The target is Ribonuclease Z from Flavobacteriia: MIIEKTDIATVIRNEKLSILDFFSNFSKNYAKFKNENLILDFSKSKGVDKENILLFLPIVKQHKNNGRSIVIILNEIEADNFPDEIIVVPTLVEGIDIIEMENIERDLGF

The starting design is a 76-residue minibinder: MSRYLARRLAFVIVAYAVATGEEDEAEELLRRVGKDRRFARYVRRYSSPRGRAYLRDPELRERIKRFARRVLRRLR

The predicted pose of the binder on its target:
Amino acid sequence: MIIEKTDIATVIRNEKLSILDFFSNFSKNYAKFKNENLILDFSKSKGVDKENILLFLPIVKQHKNNGRSIVIILNEIEADNFPDEIIVVPTLVEGIDIIEMENIERDLGF
Amino acid sequence: MSRYLARRLAFVIVAYAVATGEEDEAEELLRRVGKDRRFARYVRRYSSPRGRAYLRDPELRERIKRFARRVLRRLR
Repeated sequence: MIIEKTDIATVIRNEKLSILDFFSNFSKNYAKFKNENLILDFSKSKGVDKENILLFLPIVKQHKNNGRSIVIILNEIEADNFPDEIIVVPTLVEGIDIIEMENIERDLGF
Repeated sequence: MSRYLARRLAFVIVAYAVATGEEDEAEELLRRVGKDRRFARYVRRYSSPRGRAYLRDPELRERIKRFARRVLRRLR
């Protein structure tokens, strides 16, 4: 897992792990990220399918309950194939836009 | 159109039109995105009194305008 902290979010990239192994490592370390906006970048991940991404649903729900954003970068699968809680966008630029929009929504009381 | 694009466009269109009075540009964008039901849902959400609360906060209004302009530039 490659970790980059930015002003708006912590970006966690996967290049070499299976999504299952990434999920295991991320889950084990989740406590240190629970109060940050997160981008999980799977753009270089191989063999990613819908079922792999659905593993994240409980953590995504928990993270939203913490009042923070979590967005997945994945360019191979249509976002509409996932529950509304799971935010999948094709590029990092779009992920940052979503997080900034959600920061504004929270300030509006949404 | 994905639901996240629809959400961003609805937010941008409503915020921009309300903040600036530039309804013609907002209407053109509405025509291009068509009749997507998720788009209509987000337009209603951001047109609500809660979504319009930024009109009472100049700093938040400025943040929303900068965000909207950035997103609109990328969509071209």

The site runs from target A79 to F110. Its helical surface mixes acidic residues with the hydrophobic M101, I104 and L108. Residues numbered 79 or higher belong to the target, and every replacement is in the binder. All structures here are predicted, and all outcomes are computed from them rather than measured. Each variant is compared with the best design so far, called the reference.

Q: In binder helix 4, F67 rests against target D97, E100, M101 and I104, while R74 touches V93 and pairs with D97. Does binding rise after F67→V + R74→E?

A: No, predicted binding falls, and no reliable pose emerges. Lost packing and repulsion from D97 could each contribute.

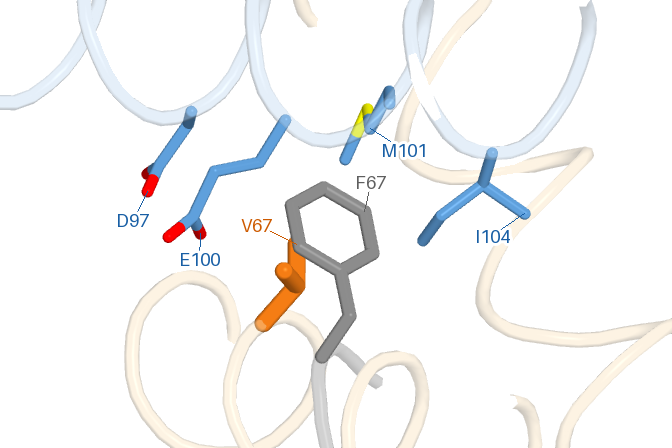
F67→V beside target D97, E100, M101 and I104, with the old side chain gray, the new one orange and target residues blue. Each close-up shows one of several predicted models, with close polar atoms joined by dashes; the text follows the consensus of the predictions, so the two can differ.

Q: Would you keep or drop F67→R, which replaces that same ring with a positive side chain?

A: Drop it; modelled binding suffers. The binder's placement becomes uncertain, suggesting that a charge suited to D97 and E100 cannot substitute for a ring against M101 and I104.

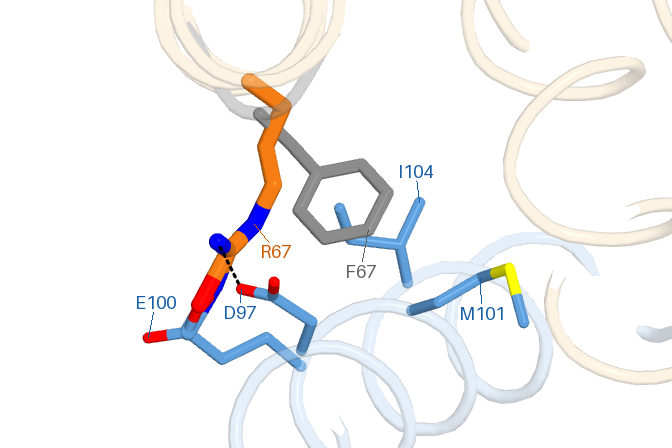
F67→R with target D97, E100, M101 and I104.

Q: Binder loop residue S2 only grazes target D80. Does the S2→T variant hold on as well as the reference?

A: No, it is predicted to hold on less well, with no dependable pose. So marginal a contact does not explain the loss.

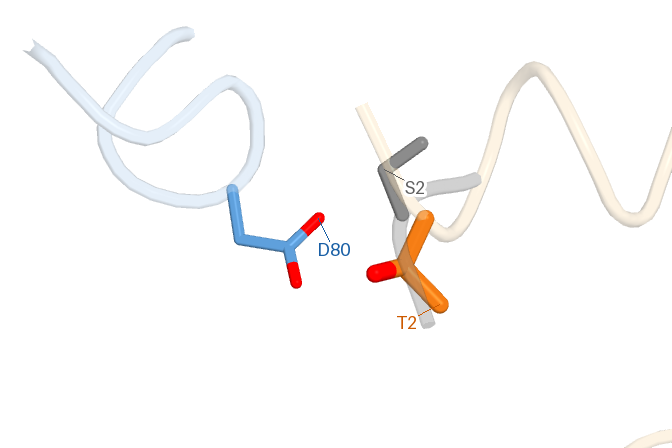
S2→T near target D80.

Q: R70, in binder helix 4, forms salt bridges with target D97 and E100. Evaluate R70→E: better binder, worse binder, or equivalent?

A: Worse, by prediction, and the complex cannot be modelled with confidence. Glutamate probably turns attraction to these acids into repulsion.

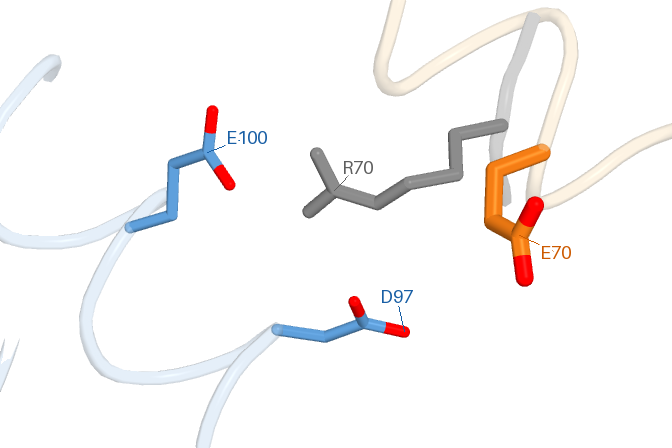
R70→E with target D97 and E100, the variant overlaid on the earlier design's pose.

Q: Y4, in binder helix 1, touches target A79, I87 and V89 and hydrogen-bonds to the backbone of D84 and I86. R73, in helix 4, has no steady partner. Determine whether binding rises after Y4→W + R73→E.

A: Yes, predicted binding rises sharply, and this becomes the reference. W4 lies against D84, I87, V88 and V89, while E73 remains free. Binder L5 gains contact with E94, and binder R38 loses its bridge to D80. The larger ring plausibly covers the hydrophobic strand better, although the two replacements cannot be credited separately.

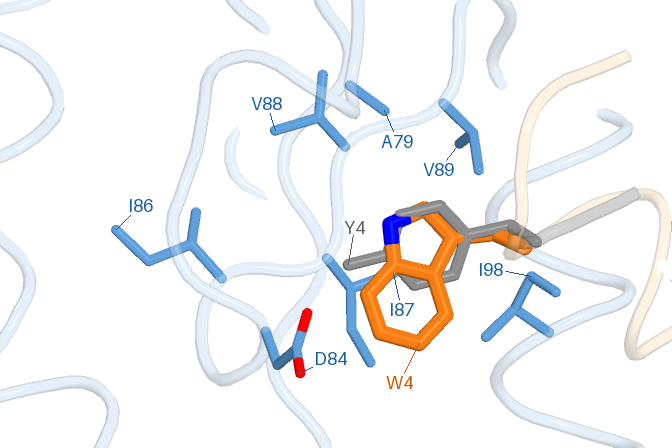
Y4→W among target D84, I87, V88 and V89.

Q: P49, R52 and A53, in binder helix 3, make no lasting target contact. Would you keep or drop P49→R + R52→E + A53→M?

A: Keep it; computed binding improves, and all three carry forward. Each new side chain meets target F110, and R49 hydrogen-bonds to the G109 backbone. Among other shifts, binder R38 regains D80 while binder R8 loses its bridge to D97. Enclosing F110 may help, as may removing a helical proline.

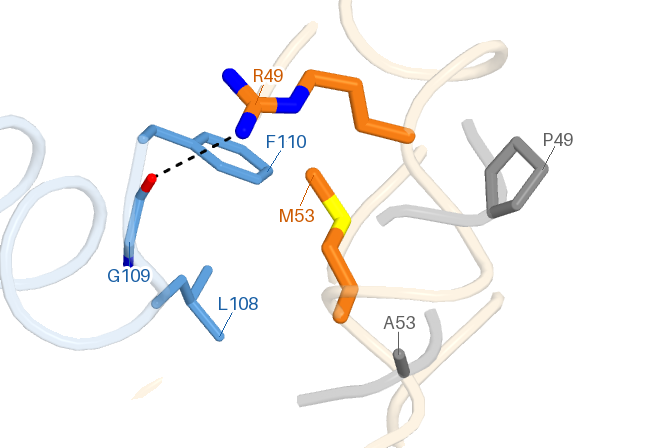
P49→R + A53→M around target L108, G109 and F110.

Q: Binder W4 covers the target strand, and F11, also in helix 1, contacts M101, I104, E105 and L108. Does W4→Y + F11→R hold on as well as before?

A: No, it is expected to hold on far less well, and no convincing pose is found. Shrinking one ring and putting a charge on a largely hydrophobic patch may both hurt.

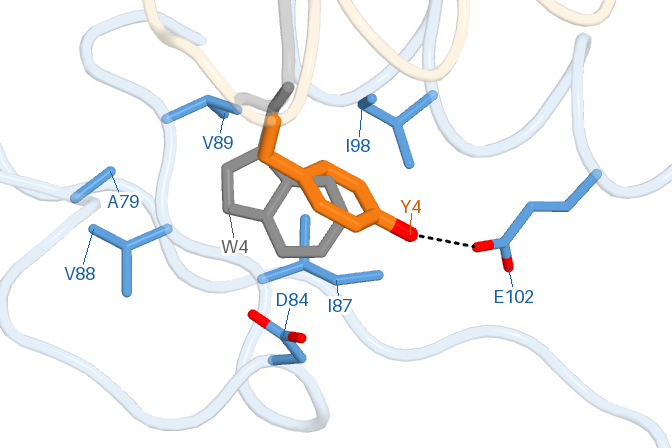
W4→Y with target D84, I87, V88 and V89.

Q: Binder M53 leans on target F110. Is M53→V better, worse, or equivalent?

A: Worse in the model. V53 touches L108 instead, as does binder Y54. Valine branches close to the backbone and may sit poorly in this helix.

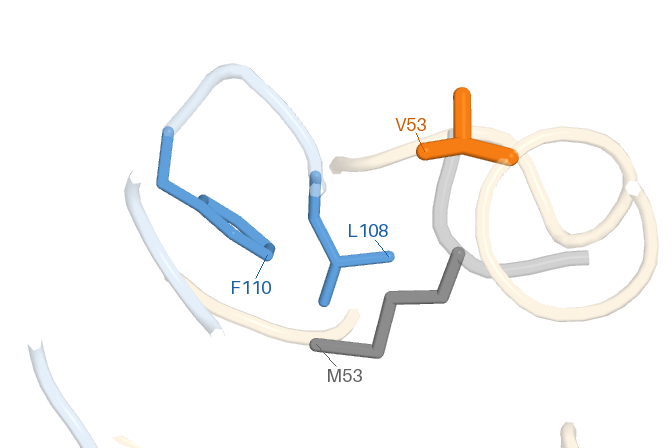
M53→V beside target L108 and F110.

Q: R8, in binder helix 1, lies along target E94, D97, I98 and M101, with a salt bridge to E94. Determine whether binding rises after R8→L.

A: Yes, predicted binding rises, and L8 joins the reference. It contacts just D97 and M101. A compact nonpolar side chain beside M101 may be worth more than a salt bridge whose charges must shed water.

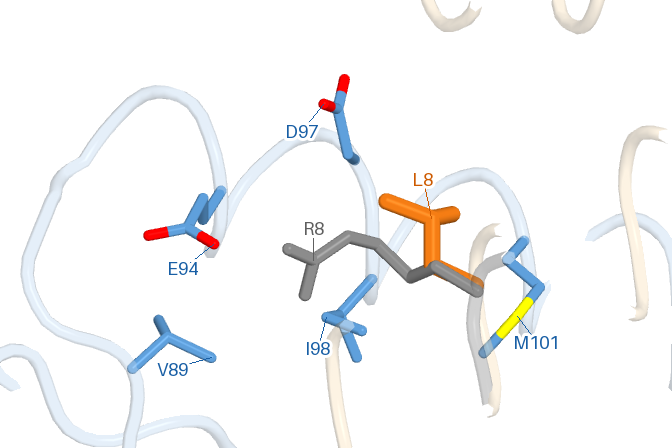
R8→L among target E94, D97, I98 and M101.

Q: Binder R49 touches target F110 and the G109 backbone, M53 now rests on L108, and R70 pairs with D97 and E100. Would you keep or drop R49→Y + M53→A + R70→K?

A: Either way; modelled binding hardly shifts, so the reference stays. Y49 contacts L108 and F110 and hydrogen-bonds to the L108 backbone, A53 loses touch, and K70 preserves both bridges. Tyrosine's packing may offset the missing methionine.

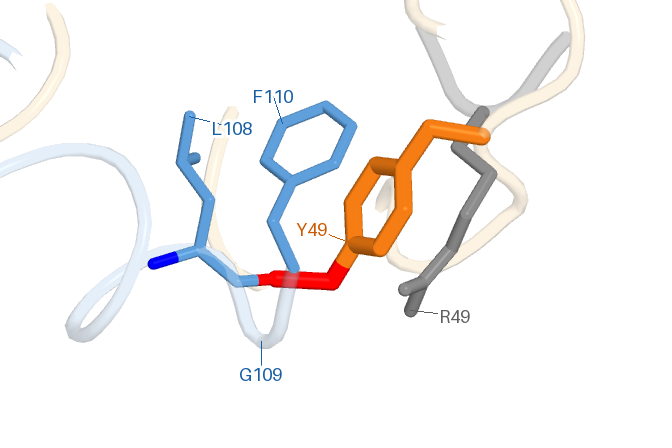
R49→Y with target L108, G109 and F110.

Q: Binder R49 again starts against target G109 and F110. Does R49→L hold on as well as the reference?

A: Yes, about as well by prediction, and the reference is unchanged. L49 keeps F110 but lacks the hydrogen bond, and binder F11 slips off L108. The bond to G109 appears dispensable.

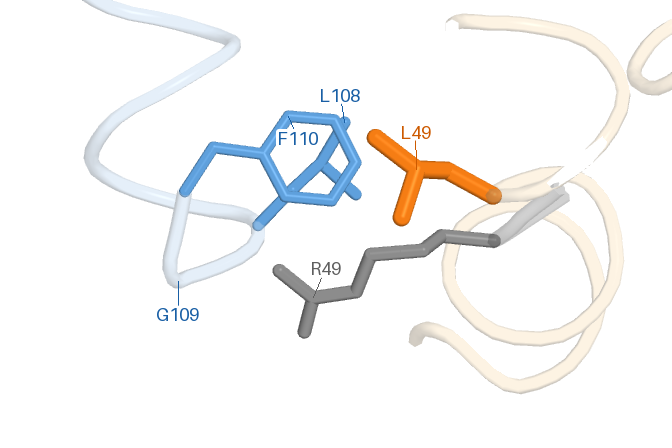
R49→L near target L108, G109 and F110.

Q: R3, in binder helix 1, bridges to target D80 and D84 and hydrogen-bonds to the backbone of A79, F82 and P83. Evaluate R3→Y: better, worse, or equivalent?

A: Roughly equivalent as computed, so R3 stays. Y3 merely brushes D80, D84 and I87. Binder E52 gains F110 and binder L55 gains L108, which binder I64 loses. These shifts may compensate, or the arginine's polar network may add little.

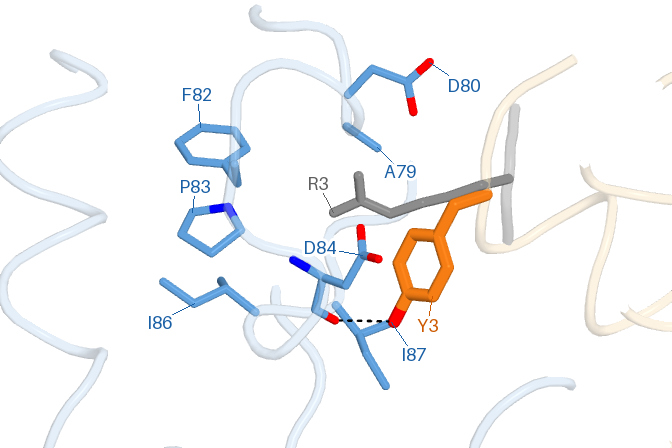
R3→Y among target A79, D80, F82, P83 and D84.

Q: Binder M53 sits against target L108. Does binding rise after M53→L?

A: No, predicted binding stays about flat, and M53 remains. L53 reaches both L108 and F110, binder E52 gains F110, and binder F11 loses L108. Leucine, also nonpolar and comfortable in helices, seems a fair substitute.

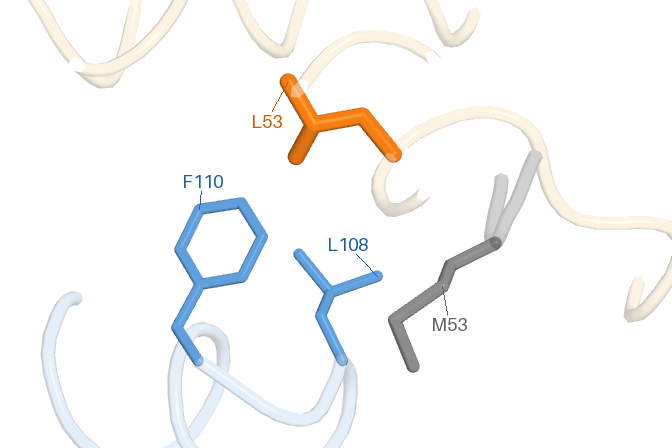
M53→L with target L108 and F110, the old binder overlaid on the new pose.

Q: R7, in binder helix 1, touches target M101 and pairs with E102 and E105. R49 meets G109 and F110, and F67 spans D97, E100, M101 and I104. Would you keep or drop R7→Y + R49→M + F67→L?

A: Drop it; modelled binding suffers badly. Y7 only skims M101, M49 keeps F110, and L67 no longer reaches I104. Since position 49 tolerates leucine, the lost R7 bridges and F67 ring are the likelier causes, though neither is isolated.

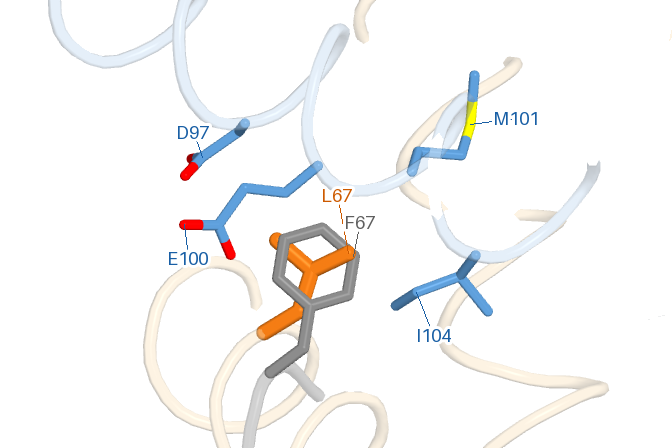
F67→L beside target D97, E100, M101 and I104.

Q: Binder L8 contacts target D97 and M101, while loop residue R56 has no steady partner. Does L8→R + R56→A hold on as well as before?

A: No, it is predicted to hold on less well, even though R8 bridges to E94 and D97 and touches I98 and M101. A56 grazes L108. The result fits the earlier preference for leucine at position 8.

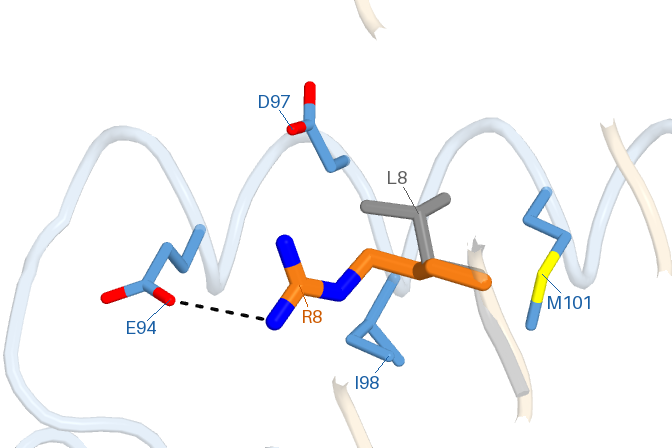
L8→R with target E94, D97, I98 and M101.

Q: F11, in binder helix 1, nestles among target M101, I104, E105 and L108. Evaluate F11→E: better binder, worse binder, or equivalent?

A: A far worse binder by prediction, with no trustworthy placement on the target. Glutamate probably leaves the hydrophobic patch poorly covered and brings a like charge close to E105.

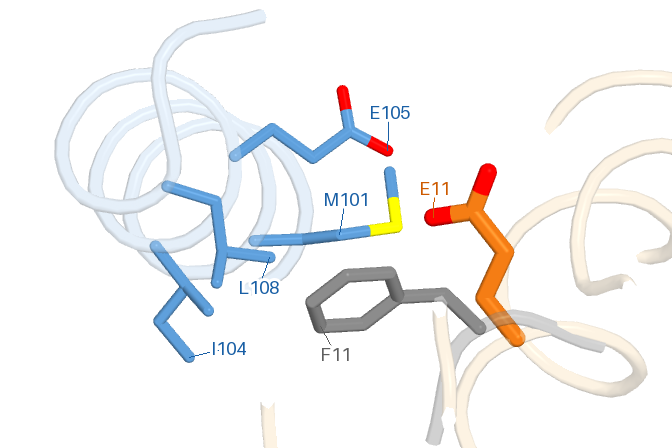
F11→E among target M101, I104, E105 and L108.

Q: R56, in a binder loop, makes no lasting contact with the target. Determine whether binding rises after R56→A alone.

A: Yes, predicted binding rises, and this variant becomes the reference. A56 makes only glancing contact with target L108, and binder E52 gains F110. These contacts explain little, but the result points to L8→R as the liability when the two were combined.

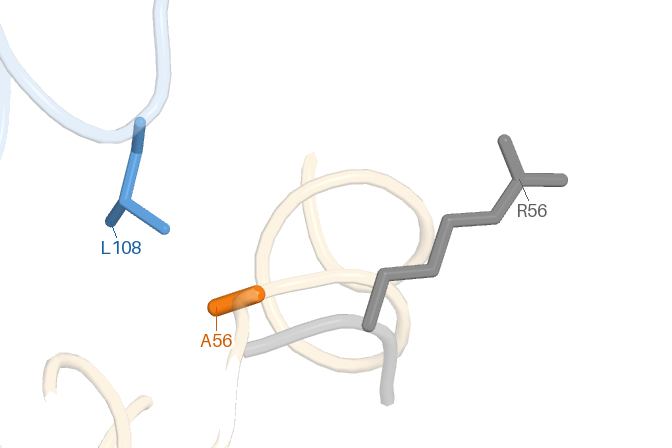
R56→A near target L108, the old binder overlaid on the new pose.

Q: Binder F11 still lies across target M101, I104, E105 and L108. Would you keep the F11→V variant or drop it?

A: Drop it; computed binding suffers severely. V11 reaches only M101, and binder E52 loses F110. Being nonpolar is apparently not enough here: valine, like glutamate and arginine, lacks the broad ring that spans this patch.

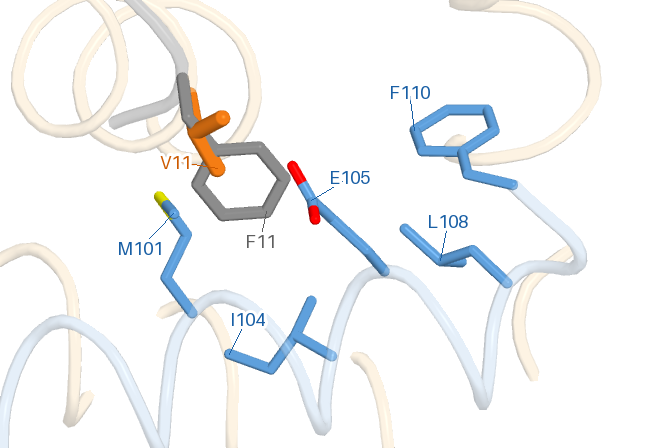
F11→V with target M101, I104, E105, L108 and F110.

The best design overall carries Y4→W + R8→L + P49→R + R52→E + A53→M + R56→A + R73→E. Its interface is modelled with confidence, and it is predicted to bind far better than the start.

Its sequence is: MSRWLARLLAFVIVAYAVATGEEDEAEELLRRVGKDRRFARYVRRYSSRRGEMYLADPELRERIKRFARRVLERLR

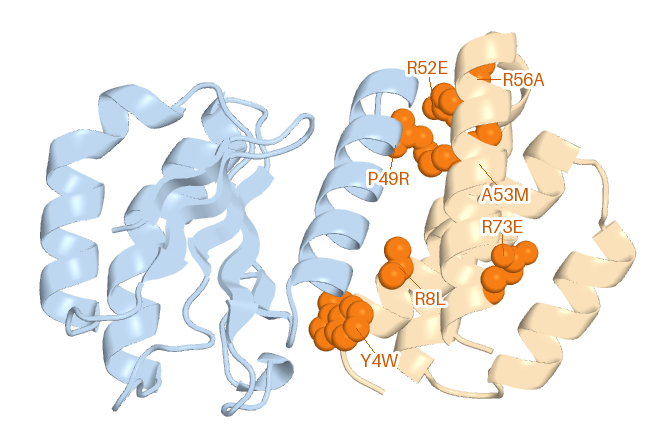
The final complex, with the target pale blue, the binder pale orange and side chains that differ from the start as orange spheres.

The predictions favor a binder that covers target M101, I104 and L108 with broad hydrophobic side chains. Binder F11 and F67 are central, and every variant that removes either ring fares worse. Beside them, leucine is preferred to arginine at position 8. Tryptophan is favored at position 4, where it finally rests on target V89, P90, E94 and I98, although it is never tested alone.

Around this core, the models favor positive charges facing the target's acids: arginine or lysine at binder position 70 near D97 and E100, and probably R7 against E102 and E105 and R74 against D97, though those two change only alongside other residues. The edge near target L108 and F110 is more forgiving. Binder position 49 accepts arginine or leucine, position 53 accepts methionine or leucine, and loop position 56 does better with alanine than arginine. The predictions argue against charged or small side chains at 11 and 67, an acid at 70 and valine at 53.